Fitting a minibinder to a nonpolar patch on PyrR

The site on the bacterial bifunctional protein PyrR posed a mixed chemical problem. Nonpolar side chains from a helix, a strand and a loop lay among arginines and acidic residues, so a binder had to cover greasy surface while accommodating nearby charges.

Target sequence: MEQLLKAADFPAAIKDLALKIAEKETDFSNVAFVGIHTRGIPLANRLYDLFHKEDKKVLRGMLDINLYRDDLSESADKPILKETKIDFNLNDKIVYLVDDVLYTGRTIRAAMDAIFDLGRPRAVHLVVMAKRLGRELPIDTDLVALDVKTKPTDNVKVKFTETDDMDDITVLEAGEY

Starting binder: SRLDEIYDLLEFLLMRPSKKAKKIIKEKVKEYGDNISKEEAVKLTVEIYKKYKENGIYLFGGMEPDEEFVESLKRYFR

A model of the two together, with the target as the first chain:
Amino acid sequence: MEQLLKAADFPAAIKDLALKIAEKETDFSNVAFVGIHTRGIPLANRLYDLFHKEDKKVLRGMLDINLYRDDLSESADKPILKETKIDFNLNDKIVYLVDDVLYTGRTIRAAMDAIFDLGRPRAVHLVVMAKRLGRELPIDTDLVALDVKTKPTDNVKVKFTETDDMDDITVLEAGEY
Amino acid sequence: SRLDEIYDLLEFLLMRPSKKAKKIIKEKVKEYGDNISKEEAVKLTVEIYKKYKENGIYLFGGMEPDEEFVESLKRYFR
Repeated sequence: MEQLLKAADFPAAIKDLALKIAEKETDFSNVAFVGIHTRGIPLANRLYDLFHKEDKKVLRGMLDINLYRDDLSESADKPILKETKIDFNLNDKIVYLVDDVLYTGRTIRAAMDAIFDLGRPRAVHLVVMAKRLGRELPIDTDLVALDVKTKPTDNVKVKFTETDDMDDITVLEAGEY
Repeated sequence: SRLDEIYDLLEFLLMRPSKKAKKIIKEKVKEYGDNISKEEAVKLTVEIYKKYKENGIYLFGGMEPDEEFVESLKRYFR
């Protein structure tokens, strides 16, 4: 186990993400942060709070993608469904999809399928705390706090106080988890 | 099947193309049959994407079919 980003560094890293987004946008009333359940919600909320603290009134949503995943086992119990909460019209919005880690891109593809069932945004961007090697789709982003070089068998774990009682980014080797 | 994988990927990359475009893409993909190789699947996906991409909604700031685009597809097709 190797710690890549400690709790004291999270506020600055997330503020840097928010600043990059603010530089791209001029009409914040059409910007939405949509957190992918469950792991993307803490970052989406923190970004939302930073923008609102600066009186930039962005929108916020939560997205459940379990019904759109292509890796569900037929032998598994029925998954626990989280609630999608998008209380605004997605049409013509600039959506920032938020997750904890970008790996293969398949989670993001499932999120896009879910989004396009609800409306037709003008643009979709991706924001993550970490990204790692192993992309299986032409999906990438420069809105990332930490770009991690990993072995194929390693795991990158992002923790948020809201869900894990601490902020942390670590690499776990196959034998450690 | 691999043909279904190509079709589903193109629906994603083209941001849910029109019914006319979907029909043309399905017919083009079917020309190759179920024995399409990984290399052929990558080339076909890039070819169709280039032909049918348009201005409008761009995923992630607009994906260009560059070397990284191609390399990710090579990993997608087993």

All structures and binding outcomes here were predicted, and none was measured. The binder had 78 residues, so every residue numbered above 100 belongs to the target.

At the start, F12 and L13 in the binder's first helix met the target, as did loop residues including M15, R16 and F60. The fourth helix lay along target residues R135 to P138. Each step was compared with the working design, the best one so far.

The first step changed D to N at position 66, and computed binding stayed about level. Neither side chain made steady target contact from this loop, and the change was not kept.

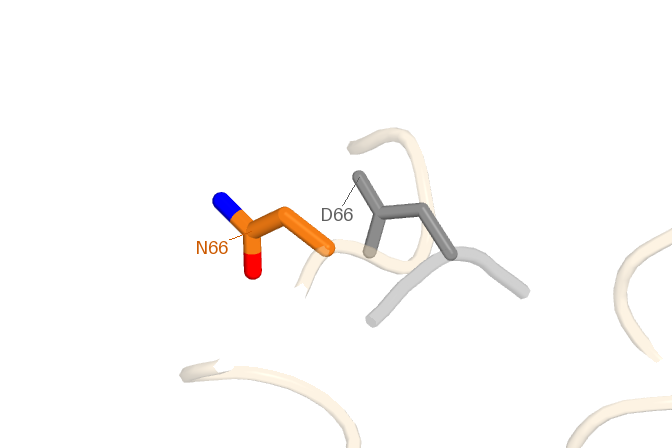
D to N at position 66, with no target residue near enough to draw; close-ups show old side chains in gray, new ones in orange and target residues in blue. These views use one predicted model apiece and draw its polar contacts as dashes; a bond that most other predictions lack is treated as absent in the text.

G to T at position 61 left computed binding essentially unchanged. The loop glycine had only grazed H125, while threonine rested against D142. That contact brought no evident benefit, so glycine stayed.

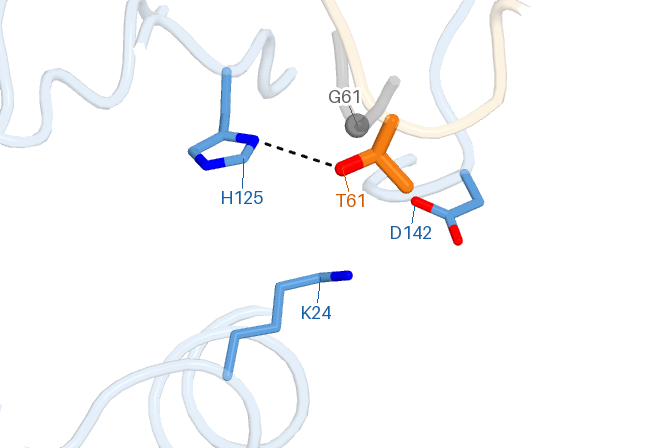
G to T at position 61, with target K24, H125 and D142.

The next step combined M to W at position 15, R to E at position 16 and Y to K at position 58, and computed binding went up. W15 retained methionine's contact with F116 and packed against R120, where methionine had made a backbone hydrogen bond. E16 traded arginine's contacts with F116 and D117 for a salt bridge to R120. K58 formed a backbone hydrogen bond with V124, which tyrosine had only brushed. Any of these loop changes could have helped, and all three entered the working design.

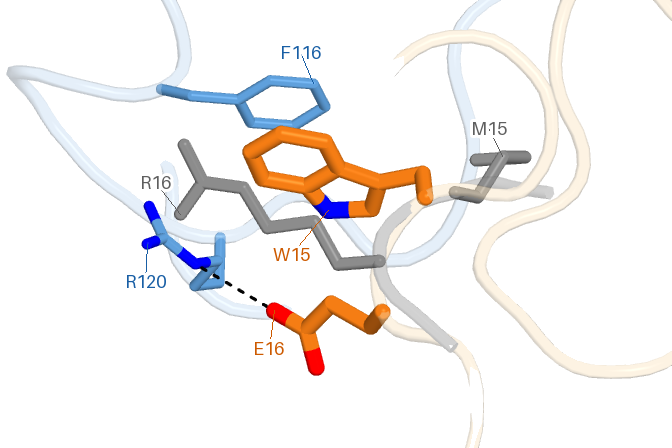
R to E at position 16 and M to W at position 15, with target F116 and R120.

With L to F at position 59, E to D at position 68 and S to D at position 72, computed binding went down. F59 added F116 to leucine's contacts, and D68 lost a marginal touch on R135. D72 lost serine's hydrogen bond to the L137 backbone and put a charge beside L137 and P138. That may have been costly, but no change was isolated, and the set was dropped.

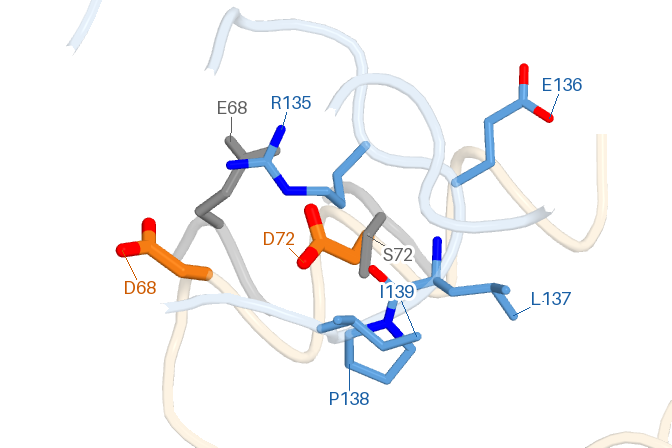
S to D at position 72 and E to D at position 68, with target R135 through I139.

I to F at position 57, F to I at position 60 and Y to S at position 76 together lowered computed binding, and the binder could not be placed reliably. I57 had touched A123, F60 had reached a broad patch including I108, M112, V124 and I139, and Y76 had hydrogen-bonded to R109 and covered E136 and L137. Losing two aromatic rings was a plausible cause. None of the changes was kept.

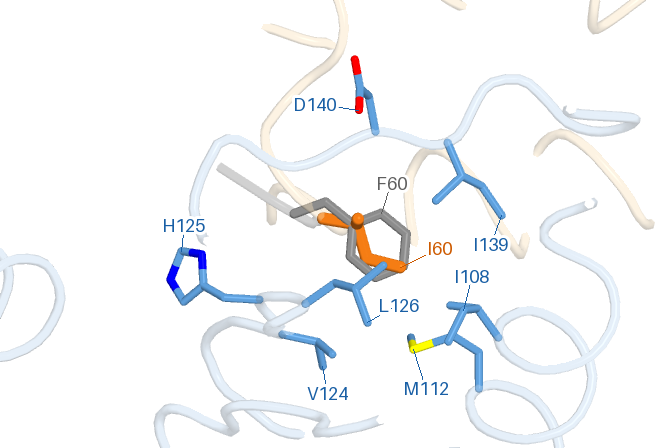
F to I at position 60, with target residues including I108, M112, V124 and I139.

L to S at position 9 sent computed binding sharply down and left the binding geometry uncertain. Leucine had made only glancing contact with R109 and L137, too little to explain the loss. It may have supported the first helix in a way that small, polar serine could not, and it was retained.

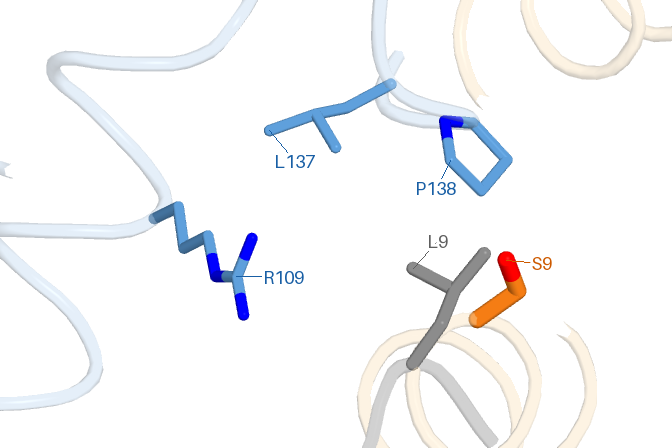
L to S at position 9, with target R109, L137 and P138.

After K to E at position 51, computed binding went up. Neither residue had steady target contact from the third helix, so the effect was presumably indirect. L9 and M63 gained contact with P138, and W15 with A123, while the E16 salt bridge and F60's backbone hydrogen bond to V124 disappeared. E51 joined the working design.

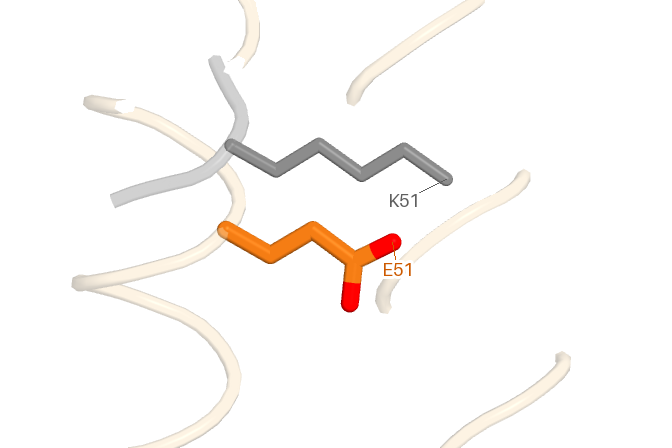
K to E at position 51, with no target residue near enough to draw.

F to H at position 60 brought computed binding far down. Phenylalanine had nestled among I108, M112, V124 and I139, whereas histidine held no lasting contact. A smaller, polar ring seemed poorly suited to this greasy surface, and F60 stayed.

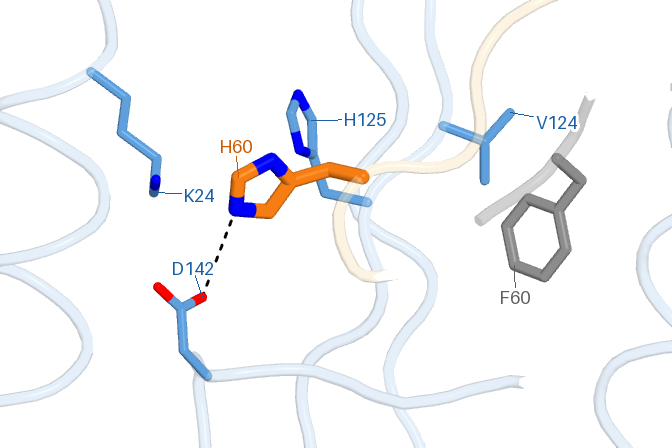
F to H at position 60, with target K24, V124, H125 and D142.

The step from Y to A at position 76 cut computed binding heavily. Tyrosine had lain against L137, but alanine hardly reached it or E136. This end of the fourth helix apparently needed a larger side chain to cover the target loop, so tyrosine remained.

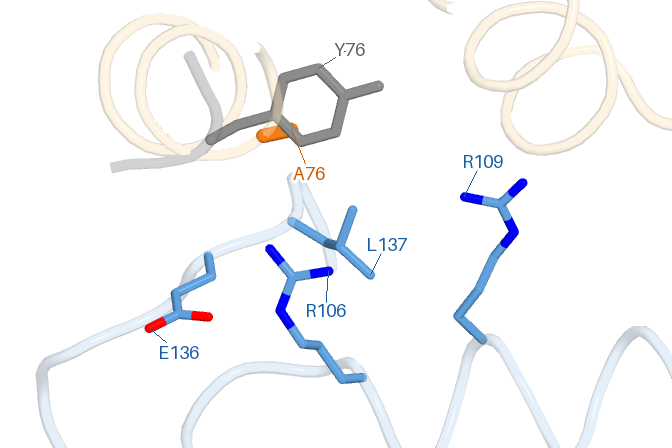
Y to A at position 76, with target R106, R109, E136 and L137.

When F to L at position 12 came with K to R at position 58 and E to V at position 71, computed binding went steeply down. L12 kept R109 but lost phenylalanine's contacts with M112 and I139. Positions 58 and 71 gave up only faint contacts with R122 and R135. The lost nonpolar packing was the likeliest cause, though not isolated, and all three were discarded.

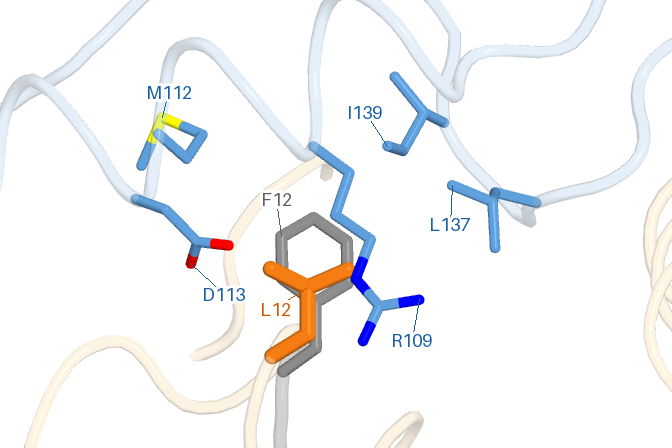
F to L at position 12, with target residues including R109, M112 and I139.

F to W at position 12 drove computed binding far down. Tryptophan met the same R109, M112 and I139, but L9 lost P138 and W15 lost A123. The larger ring may have nudged its neighbors out of place. Phenylalanine was kept.

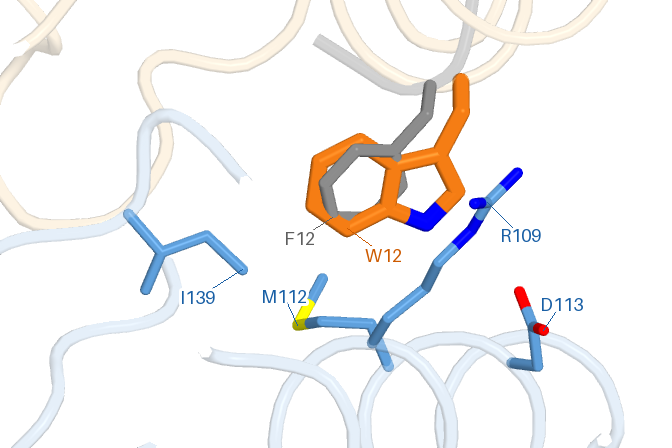
F to W at position 12, with target R109, M112, D113 and I139.

L to A at position 13 caused a large drop in computed binding, with no dependable placement of the binder. Leucine had packed against the P138 ring, which a lone methyl group probably could not cover. L13 stayed.

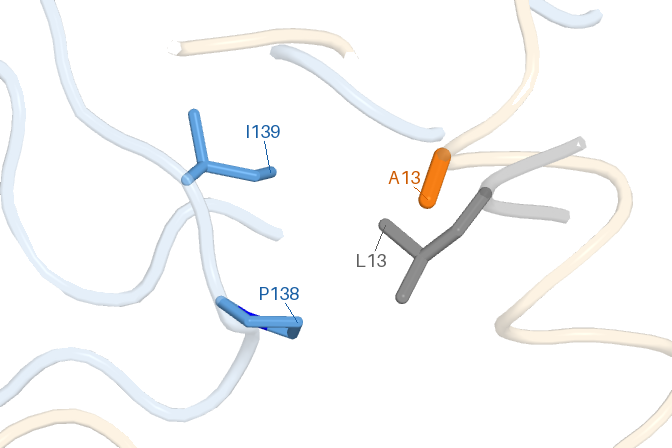
L to A at position 13, with target P138 and I139.

D to N at position 66 was tried again on the current working design, and computed binding went up. The position still had no steady target contact, so the contacts did not explain the gain. N66 was carried forward, though its earlier neutral result suggested that the benefit depended on the surrounding sequence or on variation between predictions.

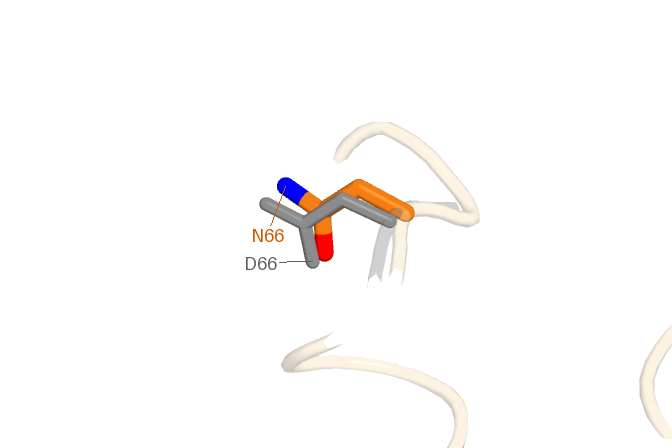
D to N at position 66, with no target residue near enough to draw.

With W to H at position 15, computed binding fell substantially. Tryptophan had spanned F116, A123 and V124 and made a backbone hydrogen bond to R120, while histidine kept only F116. The larger ring system seemed better able to bridge the target's helix and strand, and it was retained.

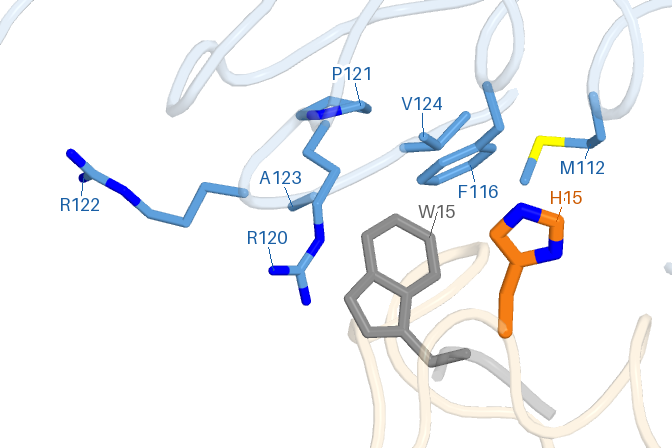
W to H at position 15, with target residues including F116, R120, A123 and V124.

F to Y at position 12 took computed binding far down and gave no trustworthy model of the complex. Phenylalanine had packed against R109 and M112, where there may have been no room or partner for a hydroxyl. Together with the leucine and tryptophan variants, this suggested a close fit, and F12 stayed.

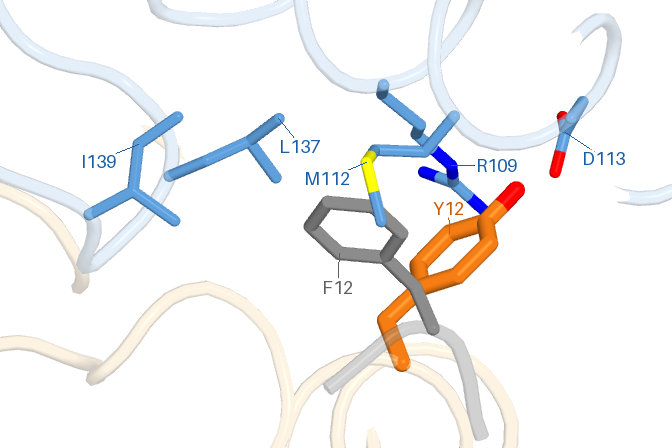
F to Y at position 12, with target residues including R109, M112 and I139.

Computed binding went markedly down with E to L at position 16. Both side chains only skimmed R120, so direct contact explained little. Glutamate may have offered longer-range attraction to the arginine or suited an exposed loop better, and it was kept.

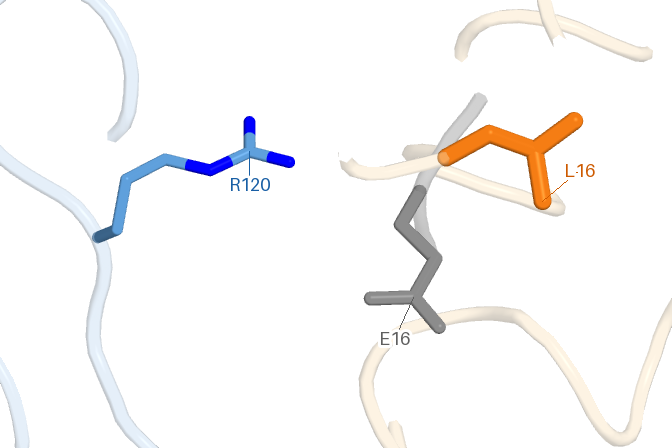
E to L at position 16, with target R120.

Combining E to D at position 16, M to V at position 63 and F to M at position 69 reduced computed binding greatly and left the binder's placement unresolved. E16 had been marginal to the interface, but M63 had covered P138, I139 and D140, and F69 had met P138. Thinner packing around the proline was a possible cause, though the changes could not be separated. The set was dropped.

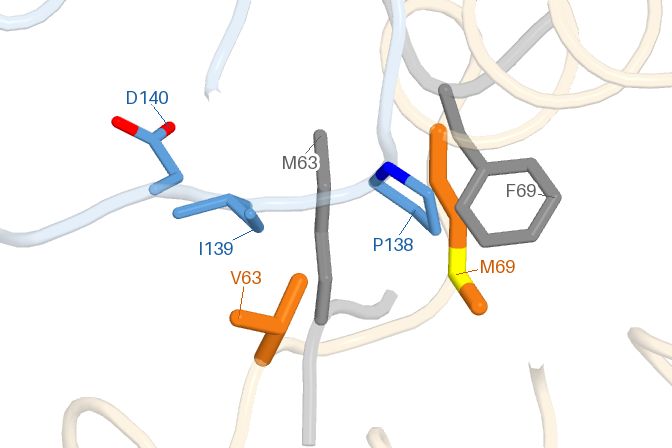
M to V at position 63 and F to M at position 69, with target P138, I139 and D140.

K to W at position 58 pushed computed binding far down. Lysine had just brushed R122, and tryptophan did no more than brush V124. W15 gained contacts, but F60 lost V124 and L9 lost P138, hinting that the bulky ring disturbed the fit. Lysine remained.

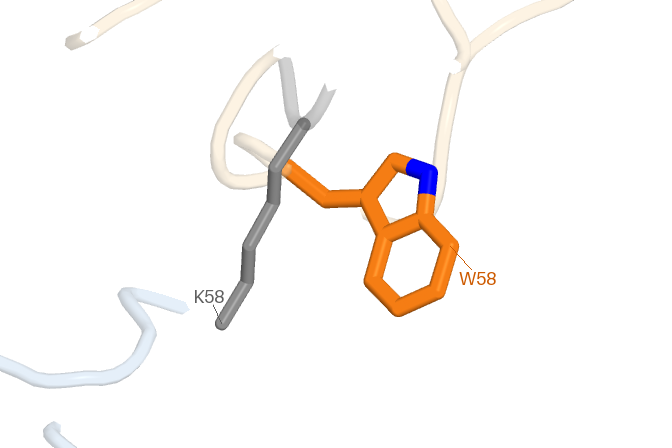
K to W at position 58, with no target residue near enough to draw.

The best design carried W15, E16, E51, K58 and N66. Its computed binding was far above that of the start, and its interface was predicted with confidence.

Final binder: SRLDEIYDLLEFLLWEPSKKAKKIIKEKVKEYGDNISKEEAVKLTVEIYKEYKENGIKLFGGMEPNEEFVESLKRYFR

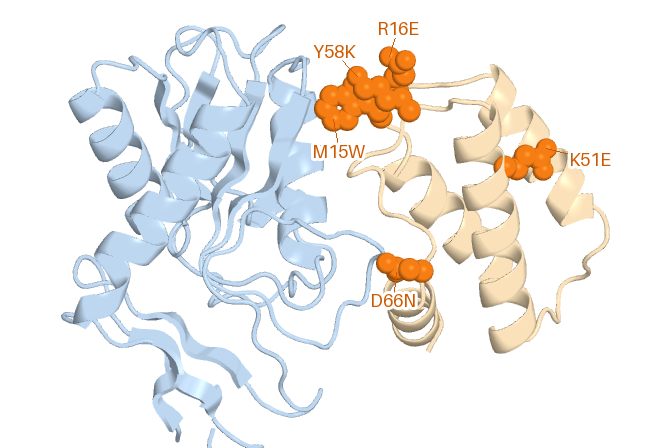
The whole final complex, with the target in pale blue, the binder in pale orange and side chains that differ from the start as orange spheres.

The predictions favored a binder that covered this site with closely fitted nonpolar side chains: phenylalanine at 12 against R109 and M112, phenylalanine at 60 among I108, M112, V124 and I139, and tryptophan at 15 across F116, A123 and V124. Target P138 was surrounded by binder L9, L13, M63, F69 and L73, with the clearest support for leucine at 9 and 13. Y76 covered L137, and at the rim R75 hydrogen-bonded to the R135 backbone while R78 paired with E136. Glutamate at 16 and 51, lysine at 58 and asparagine at 66 were favored for less clear reasons. The predictions argued against shrinking the residues at 9, 13 and 76, placing histidine at 15 or 60, enlarging the ring at 12, and putting leucine at 16 or tryptophan at 58.